Scientist: The target is the thioredoxin domain-containing protein from Rhodosorus marinus: MYSFVNGVGFESRRGGVAKRERRARFTVVEAVRSLKDADFEESVLKAEKPVLVDFYATWCGPCKLLSPLVDWAGREYKDSLEVYKVNIDEETEYVKMFNISALPHLVLFHNGKDKMHVTGLLKKGELAKQLEEHLQN

The starting minibinder is: QLSEEEREELFFYLLDLFIDAYAETGSAKAVKEAYDSLSEEEQEEFEYMYEEMGMMDEFLDFLQ

In silico complex, binder last:
């Protein structure tokens, strides 16, 4: 019995049919790649595309709520954005350089500069809006 | 049965609710209460998506 499915109303939101076919199944979500300090300059600071970096730690509870959203952003904007994650217990150089002092913490880099910082949780629409403002360029 | 797009839509709808619960309280307990208030089917669909992402253990630890 799927009464909750009927109450959710998702069928009325199927207007994006063509986009759904691009995402045929959620069985394999490419994990956001882990980034080491040694690779940060080439992968982030010298990247041609904007780069979103998720600074996290395994002891950070709310980081676990944010992770699916970051994975989503990497898939949704894959042609215009690169996405990485940095474990702040294992990689400390750039955490110090960019003064990452609270988690979760997202930074958008472009042309070697930190264009956007977000500390704490945000919802999907909020992240999409902020990213799209910077990805227009 | 939900399509995969409907599952994704449900997942992020519920995730937004949990983010709101955390933002209002600063508390993982509020998220656990919101999760526990879901129907069994909603919980199963939410967990399915976390499992497909390889993050299920992390989510369960958060709810402890």
């Amino acid at each position: 019995m799927y009464s909750f499915v009927n109450g959710v109303g998702f069928e009325s939101r199927r207007g994006g049919v063509a986009k759904r076919e691009r995402r045929a199944r959620f069985t394999v979500v490419e994990a956001v790649r882990s980034l080491k300090d040694a690779d940060f300059e080439e992968s982030v600071l010298k990247a041609e595309k904007p780069v979103l970096v998720d600074f996290y730690a395994t002891w950070c509870g709310p980081c676990k709520l944010l992770s699916p959203l970051v994975d989503w952003a990497g898939r949704e904007y894959k042609d215009s954005l690169e996405v990485y994650k940095v474990n702040i217990d294992e990689e400390t150089e750039y955490v110090k350089m960019f003064n990452i002092s609270a988690l979760p913490h997202l930074v958008l880099f472009h042309n070697g500069k930190d264009k956007m910082h977000v500390t704490g949780l945000l919802k999907k629409g909020e992240l999409a809006k902020q990213l799209e403002e910077h990805l227009q360029n | 049965q939900l399509s995969e797009e409907e599952r994704e839509e449900l997942f992020f709808y519920l995730l937004d609710l949990f983010i709101d619960a955390y933002a209002e309280t600063g508390s993982a307990k509020a998220v656990k209460e919101a999760y526990d208030s879901l129907s069994e089917e909603e919980q199963e669909e939410f967990e399915y998506m976390y499992e497909e992402m390889g993050m299920m253990d992390e989510f369960l630890d958060f709810l402890q």

Colleague: Every structure here, and every gain, loss or tie in binding, is computed rather than measured.

Scientist: With binder mutation E51D, is binding tightened or loosened?

Colleague: Seemingly neither, by the prediction. The acidic side chain in helix 3 gets shorter, and neither version makes steady contact with the target. We keep the starting design.

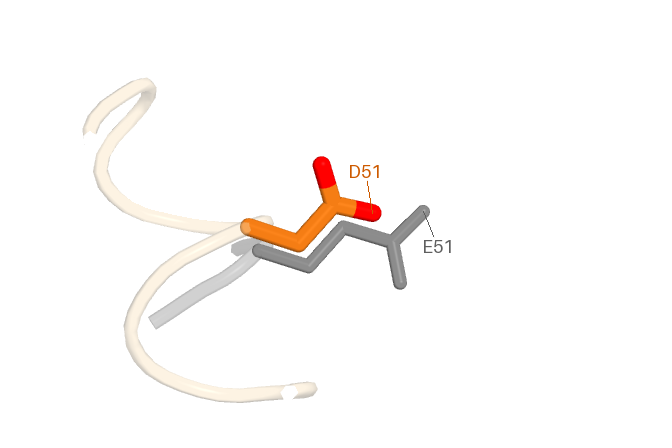
E51D, with the old side chain gray and the new one orange; target residues, blue in close-ups, are too distant to appear. In every panel, a dashed line is a polar contact in that particular model; the text counts only contacts that most of the models share.

Scientist: How would you categorise Q1F/E8K: affinity-enhancing, reducing or neutral?

Colleague: Neutral, as modelled, so it isn't kept. Position 1, at the binder's tip, has no lasting contact either way. Reversing the charge at position 8 in helix 1 removes a salt bridge to target R75, and binder F12 leaves target P68 as the pose shifts. That bridge appears dispensable.

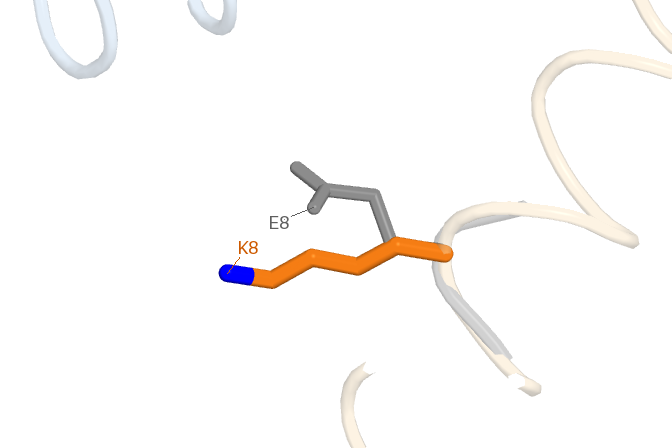
E8K, with no target residue near enough to draw.

Scientist: What's the likely effect of D61L?

Colleague: Likely no real change in predicted binding. The helix 4 aspartate only grazes target K64, and leucine finds no steady partner. The starting design stays.

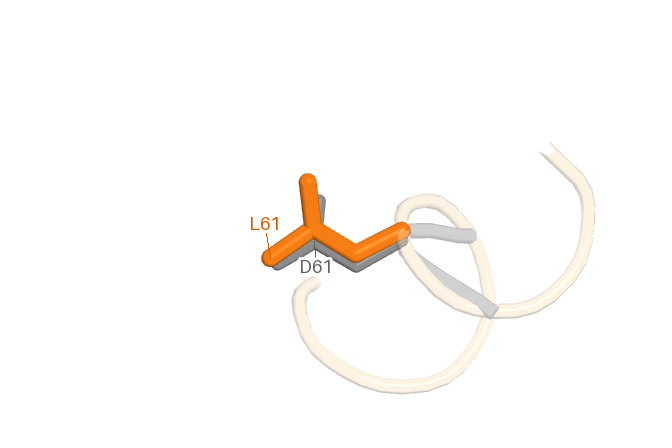
D61L, with no target residue in range.

Scientist: Is Q1L an improvement over the best design so far?

Colleague: No, it's predicted to be on par. Like phenylalanine, leucine makes no stable contact here. Binder E8 gains a salt bridge to target R25 in the shifted pose, without evident benefit.

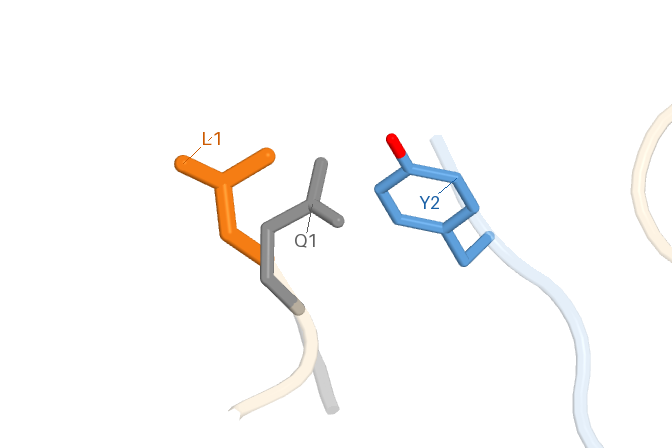
Q1L beside target Y2.

Scientist: Does I19N sacrifice binding strength?

Colleague: Yes, the predicted loss is large. In helix 1, isoleucine rests against the target's L121, L122 and K123 loop, while asparagine reaches only L121 and the pose moves. A polar amide is probably a poor cover for those leucines, so I19 stays.

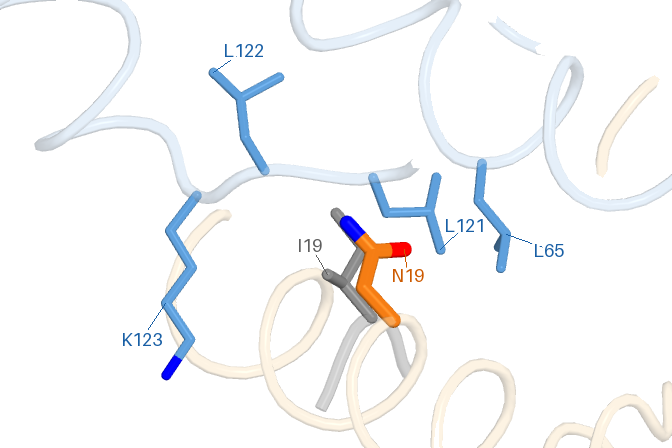
I19N with target L65, L121, L122 and K123.

Scientist: Would D16N/Y22F compromise the binder's hold?

Colleague: Unlikely; the modelled hold stays about the same, and neither helix 1 mutation is adopted. N16 still lies against target K123 but loses the hydrogen bond to the K124 backbone. F22 keeps target P62 and L121, suggesting that the ring suffices without its hydroxyl. Binder I19 also slips off target L122 and K123, so the I19N penalty may owe more to polarity than to those particular contacts.

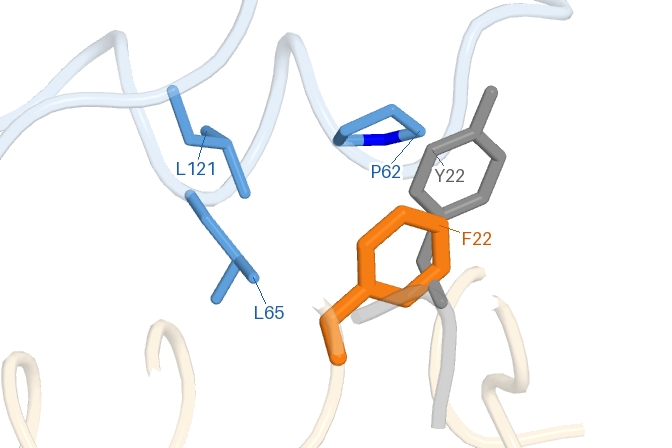
Y22F with target P62, L65 and L121.

Scientist: With A23M/E44D, is binding tightened or loosened?

Colleague: Tightened, by the look of the prediction, making this the best design so far. Alanine 23 has no steady partner, whereas the longer methionine reaches from helix 1 to target L121, plausibly covering more hydrophobic surface. Position 44 in helix 3 has no settled contact before or after, though this trial alone can't divide the credit.

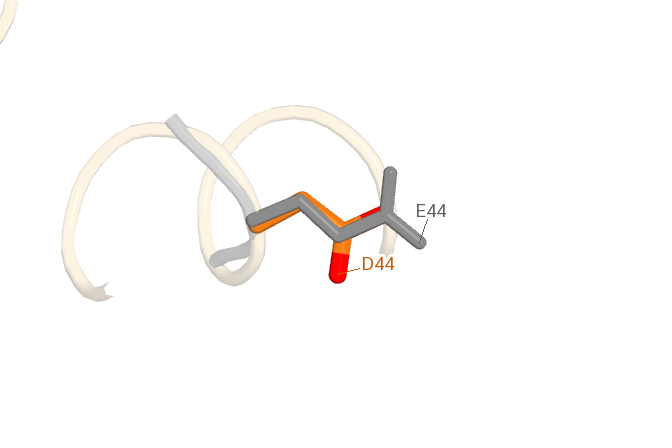
E44D, with no target residue close enough to show.

Scientist: Categorise D16Y/E51F on that new background: enhancing, reducing or neutral for affinity?

Colleague: Strongly affinity-reducing, as computed, so both are dropped. Y16 preserves the contact with target K123 and the backbone hydrogen bond to K124, while F51 picks up target R23 and F26. The pose shifts: binder E58 gains a salt bridge to target K85, but binder L15 and D20 stop packing against target L69 and K123, respectively. The new contacts may pull helix 1 from its seat, but either mutation could be responsible.

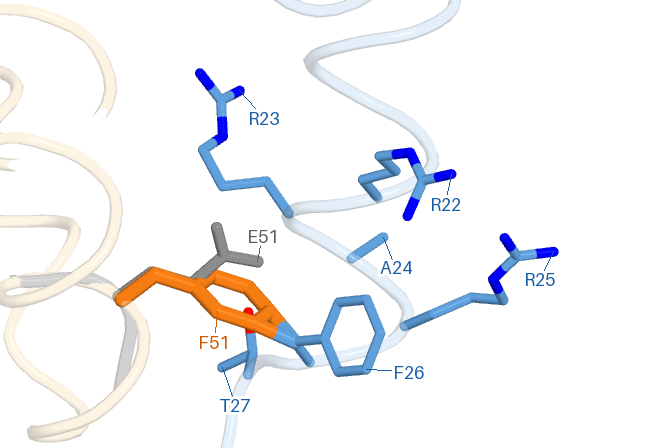
E51F with target residues R22 through T27.

Scientist: What's the likely effect of F12W/G54R?

Colleague: A predicted loss in binding, so the pair is set aside. Tryptophan in helix 1 touches the same target residues as phenylalanine: P68, L69, W72 and K124. Binder loop position 54 stays without a steady partner. The contacts don't explain the loss; the larger ring may fit less well, or the loop may need glycine's flexibility.

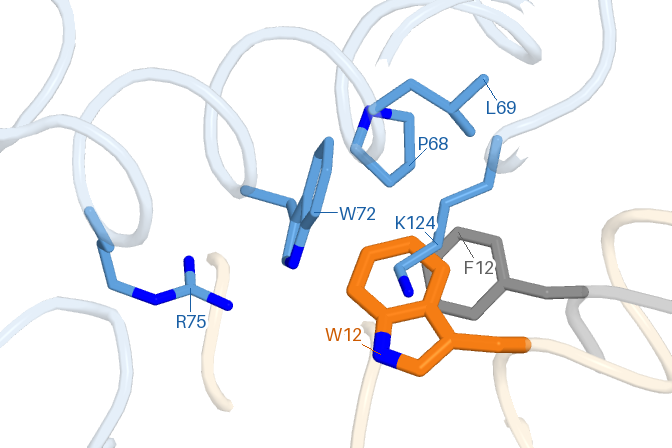
F12W with target P68, L69, W72, R75 and K124.

Scientist: Is M56L an improvement over the best design so far?

Colleague: Yes, a predicted improvement, carried forward with A23M/E44D. Neither residue at this helix 4 position steadily touches the target, but the pose adjusts and binder Y22 gains target L65. Perhaps leucine changes how the binder's own helices settle together.

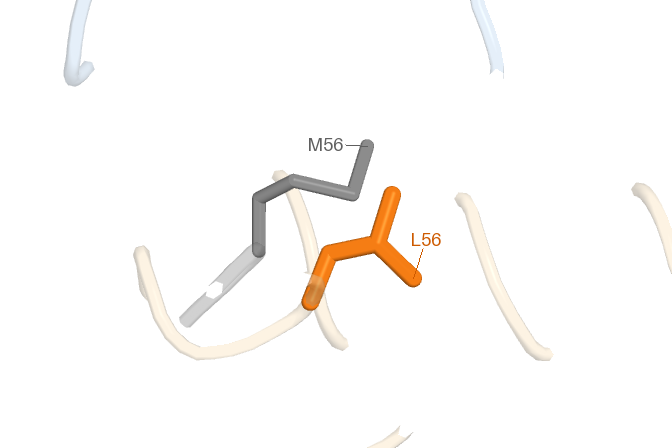
M56L, with no target residue nearby.

Scientist: Does M55Y/E58Q sacrifice binding strength?

Colleague: Yes, computed strength falls, and these helix 4 mutations aren't kept. Y55 retains target S67 and P68 and adds packing and a hydrogen bond with D71. Q58 still meets target K64, now without a complementary charge. Target L65 gains binder F59 but loses binder L15 and Y22. That rearrangement or the missing charge may outweigh the new bond.

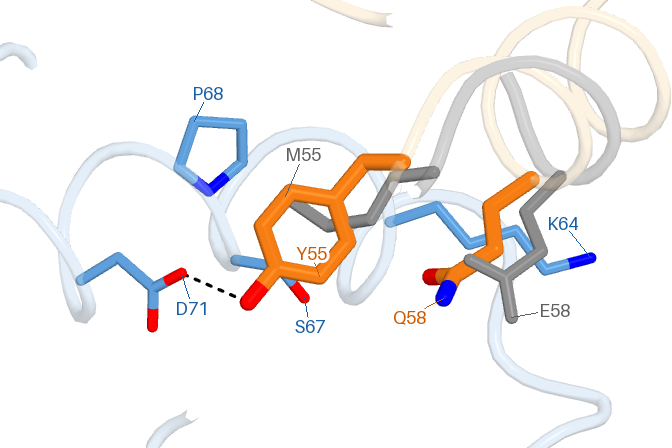
M55Y/E58Q with target K64, S67, P68 and D71.

Scientist: Would E51A compromise the hold on the target?

Colleague: Unlikely; the hold is expected to stay the same. Glutamate only brushes target F26, so alanine has little to give up. The best design so far is unchanged.

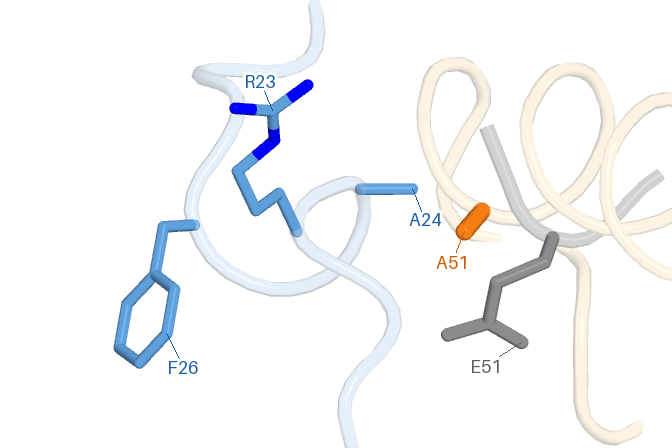
E51A with target R23, A24 and F26.

Scientist: With L15F/E51A, is binding tightened or loosened?

Colleague: Loosened, according to the prediction, so we keep neither. Leucine 15 in helix 1 nestles against target L65, P68 and L69, whereas phenylalanine meets L66 and L69. Binder Y50 also moves its hydrogen bond from the backbone of target K64 to that of L65. A51 merely skims target K19, and since E51A alone is neutral, the bulky ring is the likelier cause.

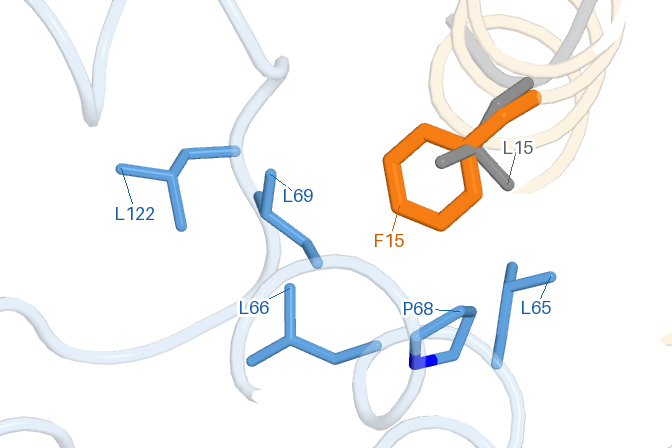
L15F with target L65, L66, P68, L69 and L122.

Scientist: Which category fits F11Y/E52N: affinity-enhancing, reducing or neutral?

Colleague: Affinity-reducing in the model, and not retained. F11 in helix 1 leans on target P68, a contact tyrosine loses, although binder M49 now reaches that proline. Position 52 in helix 3 trades faint contact with target F26 and V28 for faint contact with T27 and V28. Losing the ring's packing is a plausible cause, but the mutations aren't tested separately.

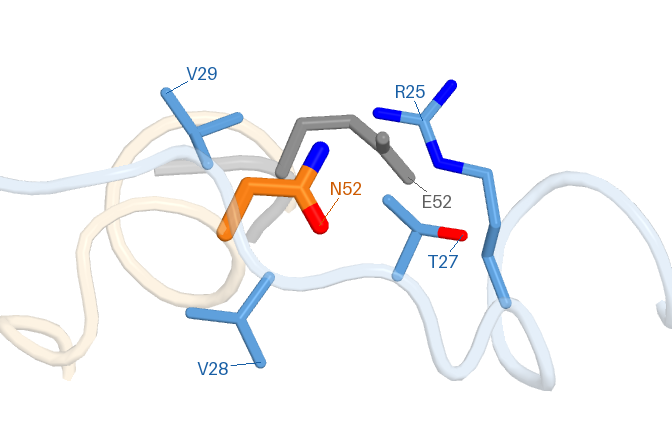
E52N with target R25, T27, V28 and V29.

Scientist: What's the likely effect of the reversal D44E?

Colleague: Likely no real change in modelled binding, so D44 stays. In the best design so far it forms a salt bridge with target K19, which glutamate loses, while binder M49 gains target F26. The tie points to A23M as the useful half of the earlier pair.

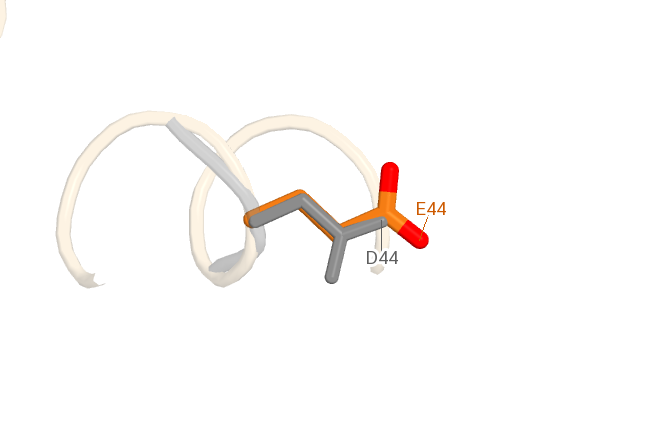
D44E, with no target residue within drawing distance.

Scientist: Is F18L/E52K an improvement over the best design so far?

Colleague: Yes, it's predicted to bind better, and both are kept. Position 18 in helix 1 just grazes target L65 with either side chain. K52 lightly touches target V29 instead of F26 and V28, and binder Y22 leaves target L65. These contacts don't account for the gain, and neither mutation can be singled out.

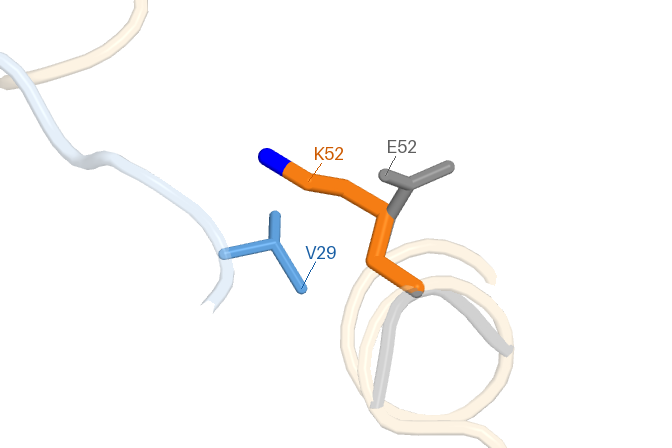
E52K beside target V29.

Scientist: Which design is best overall?

Colleague: The one carrying F18L/A23M/E44D/E52K/M56L. It is predicted to bind far better than the start, with a confidently modelled interface: QLSEEEREELFFYLLDLLIDAYMETGSAKAVKEAYDSLSEEEQDEFEYMYEKMGMLDEFLDFLQ

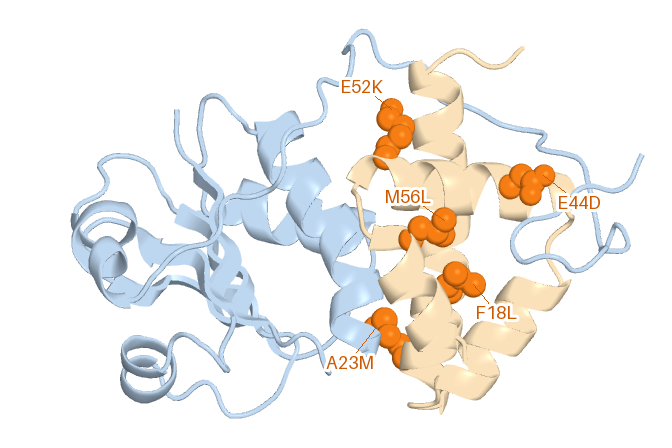
The final complex, with the target pale blue, the binder pale orange and side chains that differ from the start as orange spheres.

Scientist: So what does this target want from a binder?

Colleague: The predictions favor hydrophobic cover for target L65, P68, L69, W72 and L121. Binder helix 1 supplies most of it: phenylalanines at 11 and 12, aliphatic side chains at 15 and 19, an aromatic ring at 22 and methionine at 23. Beside these, binder D16 hydrogen-bonds to the target's K124 backbone, and binder D20 pairs with target K123. Binder Y50, M53, M55, E58 and F62 line the target's helical stretch from G61 to D71. The predictions also favor binder L56, and L18 with K52, despite little direct contact.

Above all, they argue against a small polar residue at 19 and against D16Y/E51F. Enlarging binder residues that already fit, at 11, 12, 15 or 55, also accompanies predicted losses, though always alongside a second mutation. Outlying salt bridges to target R75 and K19 seem to matter little, so preserving the hydrophobic fit comes first.